# Nanobody mutations against a Streptomyces transcriptional activator domain

Target, a bacterial transcriptional activator domain-containing protein: MPTGPLLDTEILGIEEGRARALELRVEADLRLGRHADLIGELRMLVARHPLHESFHAQLMIALCRSGHNWRALEVYQQLRATLVGELGVEPSGRIQRLHQEVLNGDQGRLSDSSPEPELLLRAG

Starting nanobody: QVQLVESGGGLVRTGGSLRLSCAASGSDVSKYVFKWYRQAPGLQREWIATIKNPSTIYYASSVEGRFTGSRENEETVYLYLNNLEPEDTAVYYCEVEHEDTFKEYWGQGTQVTVSS

Predicted structure:
């Protein structure tokens, strides 16, 4: 059980609640396919919460779904450096599996009825 | 604007090797990161490698150990394809992404065909 010395800081509890609410909202937005719109916000969230694995995982997913897989690898490397450097721990198994999925090229996207990306026609 | 010229594709037997190249021209090319993708008919486009600079190269697990990227200079990268198998048959694409703005440009692709 946490000791009572931190009980006078209701601000910590409010901030944790806000971070969880943001995490849930971002998760919903990712499920709705809004990954490109989230990148800017998620970059700010990971900067403000450098040890928060879920925000980092969400940023990695958003970057991969937006075609920026190498940036997702760098996000993971920075998180790991921070966790090892500040806490002496490796990232959780969940984000390690996500990292492996990025390396495997599996971004959760499937070829489907959506049109082939027209990136070659939009070279400019 | 950045234009990309890809070359080096072709027909090769199983176990063979090819070298793909991608040359970029245009403004501000030095701030772009080079990427390689491939797409076989009916399949999702697959990221293969990202060549950020001569010392920083990322590979997909599917090709690590068989494919090697290199960056000769700010405008030119190579992808060495070794120990090719029929499953490597695809159109291979070069793409560049601006480090700061995320602006992307794509090459036309080069066909690699690996026969039994």
């Amino acid at each position: 059980m946490p000791t009572g010395p931190l009980l006078d800081t209701e601000i910590l509890g409010i901030e944790e609640g806000r971070a969880r609410a943001l995490e849930l909202r971002v998760e919903a937005d990712l499920r709705l396919g809004r990954h490109a719109d989230l990148i800017g916000e998620l970059r700010m969230l990971v900067a403000r919460h450098p040890l928060h694995e879920s925000f980092h995982a969400q940023l990695m997913i958003a970057l991969c779904r937006s075609g920026h897989n190498w940036r997702a690898l760098e996000v993971y490397q920075q998180l790991r450096a921070t966790l090892v450097g500040e806490l002496g721990v490796e990232p959780s198994g969940r984000i390690q599996r996500l990292h492996q999925e990025v390396l495997n090229g599996d971004q959760g996207r499937l070829s489907d009825s959506s049109p082939e990306p027209e990136l070659l026609l939009r070279a400019g | 604007q950045v234009q990309l010229v890809e070359s080096g594709g072709g027909l090769v037997r199983t176990g063979g090797s090819l070298r793909l190249s991608c040359a970029a021209s245009g403004s501000d090319v030095s701030k772009y990161v080079f990427k390689w993708y491939r797409q076989a008919p009916g399949l999702q486009r697959e990221w293969i490698a990202t060549i950020k600079n001569p010392s920083t190269i990322y590979y997909a697990s599917s090709v690590e150990g068989r494919f090697t990227g290199s960056r000769e200079n700010e405008e030119t990268v190579y992808l060495y394809l070794n120990n090719l198998e029929p499953e490597d048959t695809a159109v291979y694409y070069c793409e560049v992404e601006h480090e700061d703005t995320f602006k992307e440009y794509w090459g036309q692709g080069t066909q690699v065909t690996v026969s039994s």

The site centred on target Trp70, in a helix that also presented Arg71, Leu73 and Glu74, and extended to the Gly67–His68 loop and the helix bearing Gln100 and Leu103. Numbering was sequential along each chain rather than following an antibody scheme. Each candidate was made from and compared with the parent, the best design at that point. All structures and binding effects were computed, and none was measured.

## T50Q and K52R

The CDR2 mutations T50Q and K52R were predicted to diminish binding sharply. Both original residues had rested against target Trp70, and Lys52 had formed a salt bridge with target Glu74. The candidate had no reliable pose, but its bulkier side chains may have crowded the indole ring.

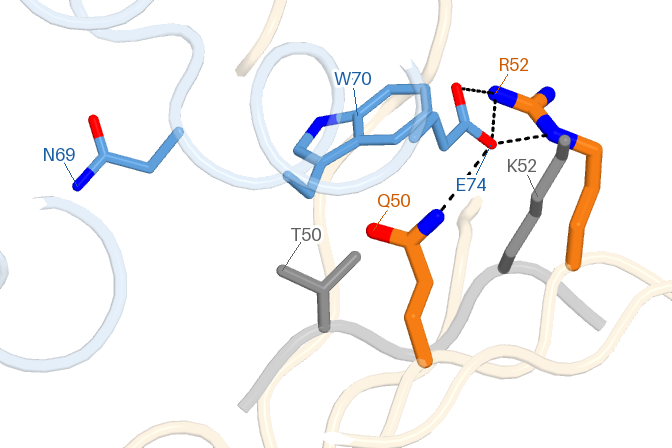
T50Q and K52R near target Asn69, Trp70 and Glu74, with old side chains in gray, new ones in orange and target residues in blue. Dashes in these pictures mark polar contacts in a single prediction; a bond that most other predictions lack is treated as absent in the text.

## T50V and Y58F

With T50V and Y58F in CDR2, predicted binding was weaker. Each mutation removed a hydroxyl while roughly preserving shape. Tyr58 had lain against target Trp70 and Leu73 and hydrogen-bonded to Glu74, a bond unavailable to phenylalanine. That loss may have mattered, although the new pose was uncertain.

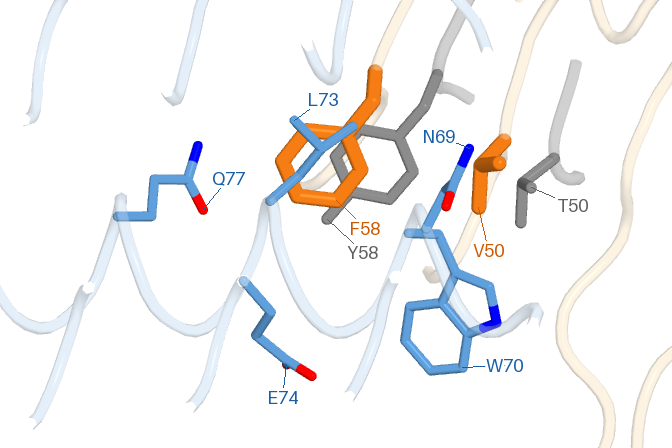
T50V and Y58F near target Trp70, Leu73 and Glu74.

## E99D and Y105H

Combining E99D and Y105H in CDR3 gave a candidate that badly underperformed in silico. Glu99 had bonded to target Arg71 through its backbone, which aspartate shares, and Tyr105 had made no lasting contact. These contacts did not explain the decline, and no dependable pose emerged.

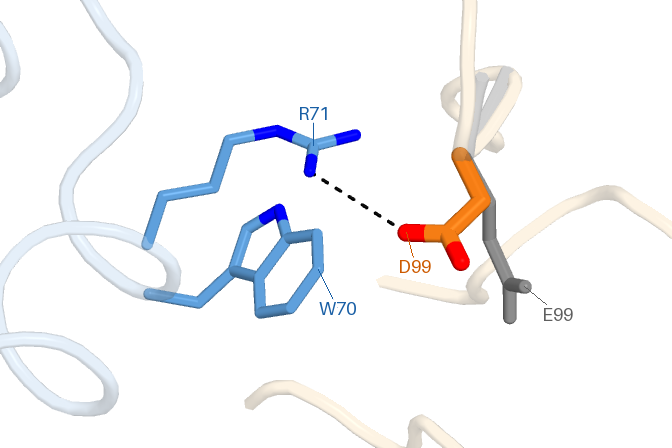
E99D near target Trp70 and Arg71.

## T50I and E97N

Predicted binding was much weaker with T50I and E97N. In CDR3, Glu97 had hydrogen-bonded to target His68 and Trp70 and paired with Arg71. The mutant could not be placed confidently, but neutral asparagine could not supply that salt bridge, and isoleucine added bulk beside Trp70.

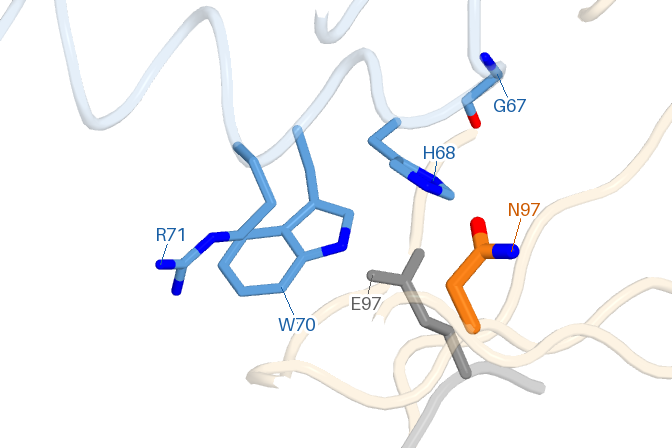
E97N near target His68, Trp70 and Arg71.

## K52W and Y59W

The CDR2 pair K52W and Y59W underperformed by a wide margin in silico. Tryptophan at 52 removed the charge facing target Glu74, whereas Tyr59 had only grazed target Leu103. Lost charge and excess bulk were both plausible causes, with no trustworthy pose to distinguish them.

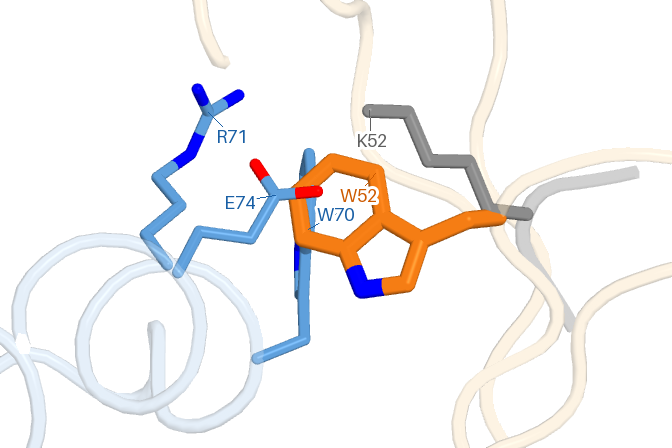
K52W, overlaid on the parent's pose, near target Trp70, Arg71 and Glu74.

## F102E and Y105E

F102E and Y105E in CDR3 left predicted binding about the same. Phe102 had packed against target His68 and Arg71; glutamate lost the His68 contact but formed a salt bridge with Arg71, perhaps an even trade. Position 105 still made no persistent contact, and the parent was retained.

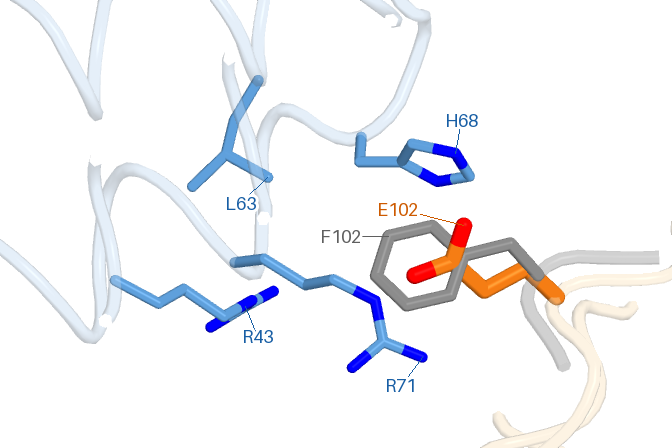
F102E near target His68 and Arg71.

## F102W and Y105E

The candidate carrying F102W and Y105E outperformed the parent in silico. Trp102 kept the contacts with target His68 and Arg71 and also reached Ile39, Arg43 and Leu63, while Glu105 remained unengaged. The preceding candidate differed only at 102, which pointed to the broad indole covering this partly nonpolar patch. Both mutations were carried forward.

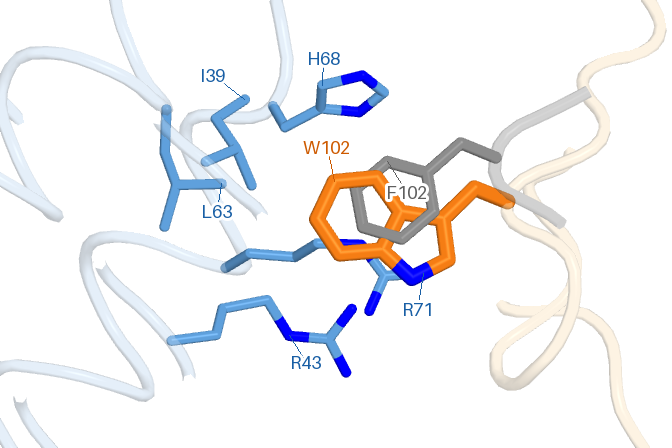
F102W near target Ile39, Arg43, Leu63, His68 and Arg71.

## K52R and Y58Q

Introducing K52R and Y58Q greatly weakened predicted binding. In the parent, Tyr58 lay along target Leu73, Glu74 and Gln77 and hydrogen-bonded to the latter two. Glutamine lacked its flat ring, and arginine may have fitted poorly beside target Trp70, but the pose was too uncertain to confirm either idea.

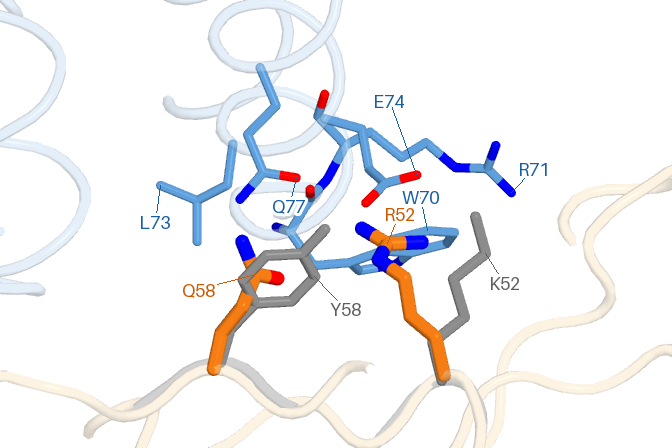
K52R and Y58Q, overlaid on the parent's pose, near target Trp70, Leu73, Glu74 and Gln77.

## K35M and E104L

K35M in CDR1 and E104L in CDR3 were together predicted to boost binding. Met35 lay against target Trp70, as Lys35 had, and Leu104 packed against target His68, which Glu104 had only brushed. Nonpolar side chains probably suited these ring surfaces better, although binder Ser61 and His98 each lost a hydrogen bond. This candidate became the parent.

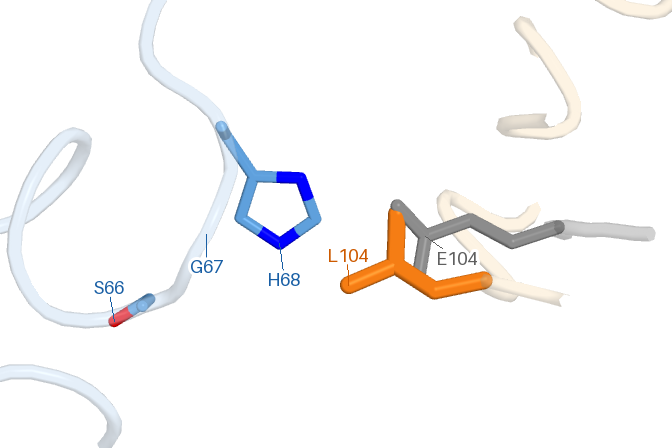
E104L near target Ser66, Gly67 and His68.

## E95S and L104A

Predicted binding was far weaker after the CDR3 mutations E95S and L104A. Ser95 lost a marginal contact with target Gly67, Ala104 no longer reached target His68, and binder Glu97 stopped packing against target Trp70. Shortening both side chains may have left this loop poorly supported.

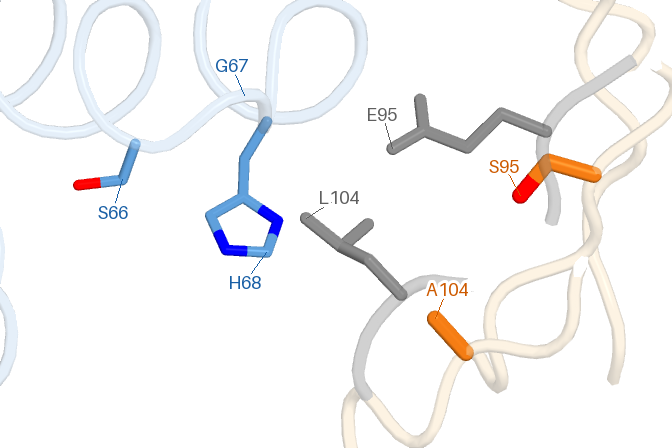
E95S and L104A near target Ser66, Gly67 and His68.

## T50D and K52R

With T50D and K52R, the candidate severely underperformed in silico. No credible pose was obtained, but aspartate would have put a charge where Thr50 met target Trp70. Arginine again replaced the lysine paired with target Glu74, so retaining a positive charge there did not suffice.

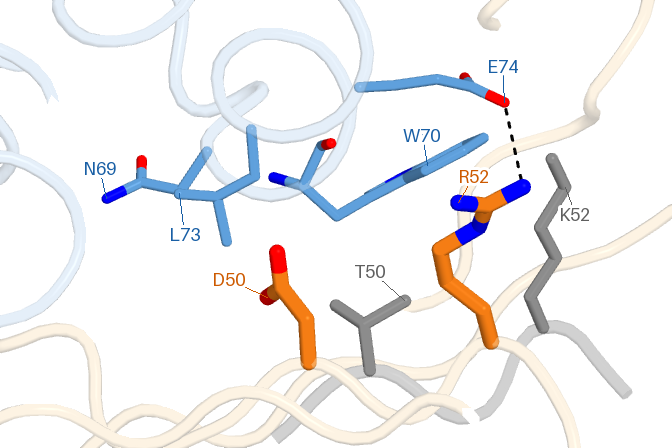
T50D and K52R near target Trp70, Leu73 and Glu74.

## E99D and L104I

E99D with L104I was predicted to diminish binding. Asp99 kept the backbone bond to target Arg71 and added a salt bridge, but Ile104 scarcely reached target His68. Isoleucine branches closer to the backbone than leucine, which may have spoiled the fit.

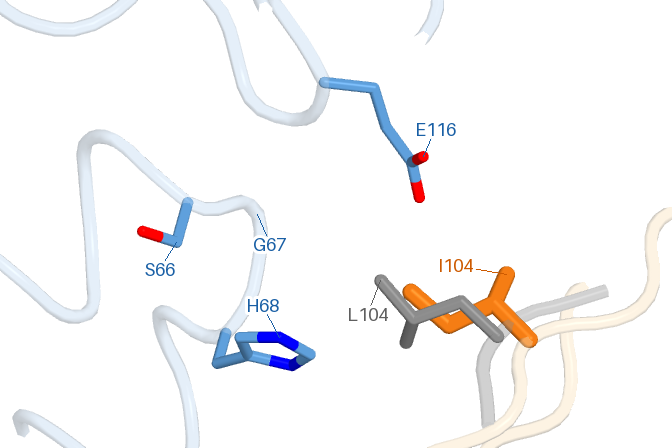
L104I near target Ser66, Gly67 and His68.

## Y58T and E95R

The Y58T and E95R candidate underperformed in silico. Thr58 lost tyrosine's packing on target Trp70 and its bond to Glu74, while Arg95 formed a salt bridge with target Asp112 and a hydrogen bond with Ser114. The pose shifted, and binder Met35 left Trp70. The new peripheral bonds apparently did not offset the central losses.

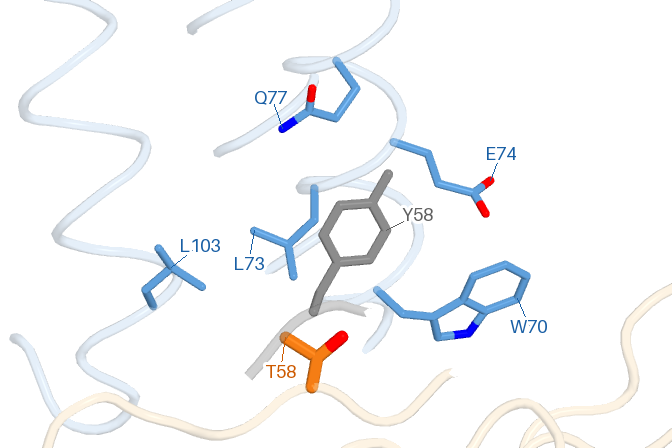
Y58T near target Trp70, Leu73 and Glu74.

## M35K and L104R

Reverting position 35 with M35K while adding L104R gave weaker predicted binding. Lys35 bonded to the backbone of target Gly67 instead of packing against Trp70. Arg104 still met target His68 and bonded to the Ser66 and Gly67 backbone. These bonds may not have repaid the cost of removing two charges from water.

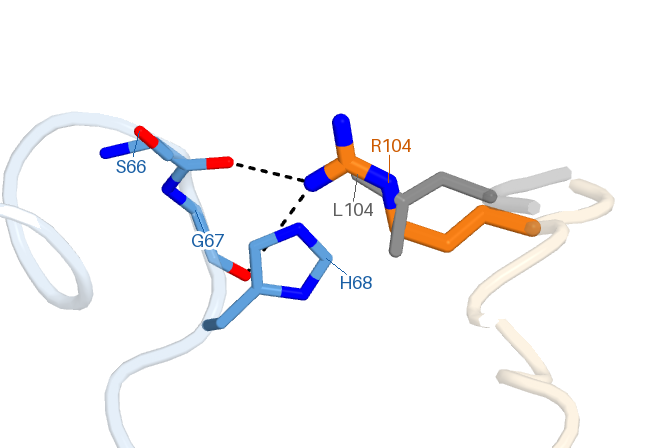
L104R near target Ser66, Gly67 and His68.

## E99K and K103D

Two CDR3 charge reversals, E99K and K103D, had little effect on predicted binding. Lys99 preserved the backbone bond to target Arg71, and binder position 103 stayed clear of the target. Neither side chain appeared central to the interface, and the parent was kept.

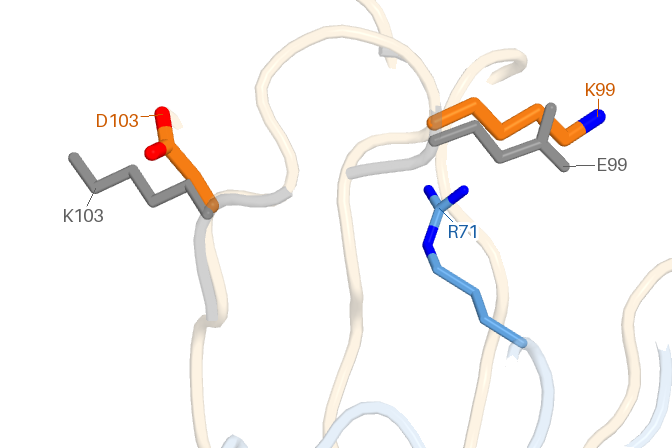
E99K and K103D, with target Arg71.

## Y59N and E99D

Predicted binding was weaker for Y59N combined with E99D. Asn59, like the tyrosine, made only glancing contact with target Leu103, and Asp99 again added a salt bridge to target Arg71. The contacts offered no explanation for the decline.

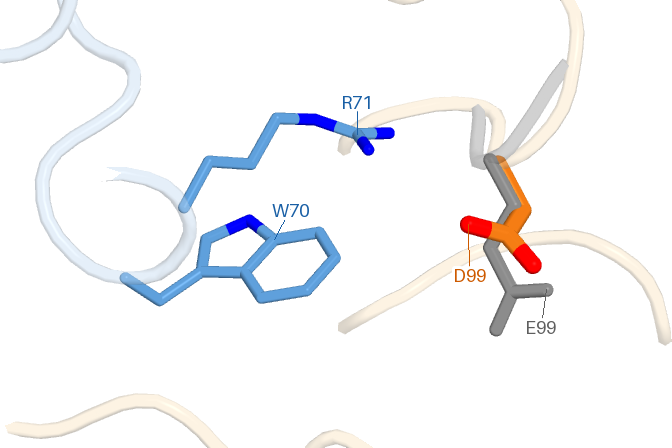
E99D near target Trp70 and Arg71.

## V33F and M35I

In CDR1, V33F and M35I were predicted to diminish binding substantially. Both new residues still touched target Trp70, but binder Trp47 lost its packing on target Leu103, and binder Tyr58 its packing on Glu74. A larger ring and a branched neighbour may have disturbed the fit around the indole.

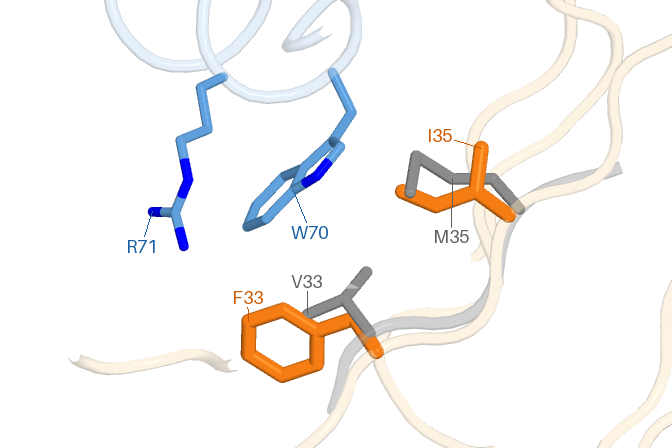
V33F and M35I near target Trp70 and Arg71.

## Final design and target preferences

The best design carried K35M, F102W, E104L and Y105E. It far outperformed the starting nanobody in silico and had a confidently predicted interface.

Final nanobody: QVQLVESGGGLVRTGGSLRLSCAASGSDVSKYVFMWYRQAPGLQREWIATIKNPSTIYYASSVEGRFTGSRENEETVYLYLNNLEPEDTAVYYCEVEHEDTWKLEWGQGTQVTVSS

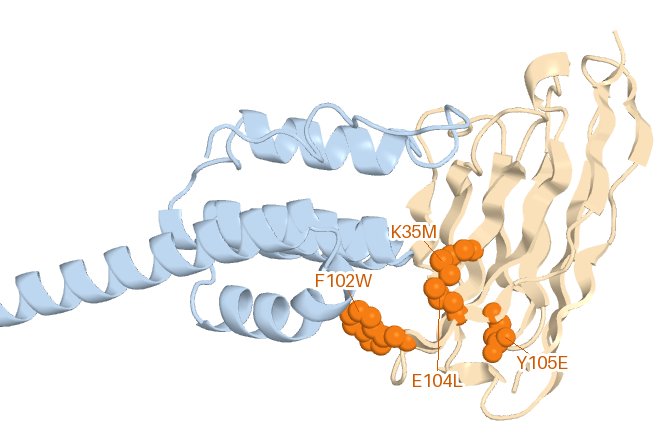
The final complex, with the target in pale blue, the binder in pale orange and the mutated side chains as orange spheres.

The predictions favored a close fit around target Trp70, supplied by binder Val33, Met35, Thr50, Lys52 and Tyr58. They also favored complementary polar groups beside it: Lys52 and the Tyr58 hydroxyl for target Glu74, and the Glu97 carboxylate for target His68, Trp70 and Arg71. In CDR3, a large aromatic at 102 suited the patch extending to target Ile39 and Leu63, and leucine at 104 suited His68. Framework residues Trp47 and Ser61, never varied, held the region around target Leu103.

The predictions disfavored candidates that added bulk around Trp70, replaced binder Thr50, Lys52, Tyr58 or Glu97, or placed alanine, isoleucine or arginine at 104. Because mutations came in pairs, these individual preferences remained inferences. Added salt bridges at binder positions 95, 99 and 102 never accompanied stronger predicted binding, whereas broader nonpolar packing did.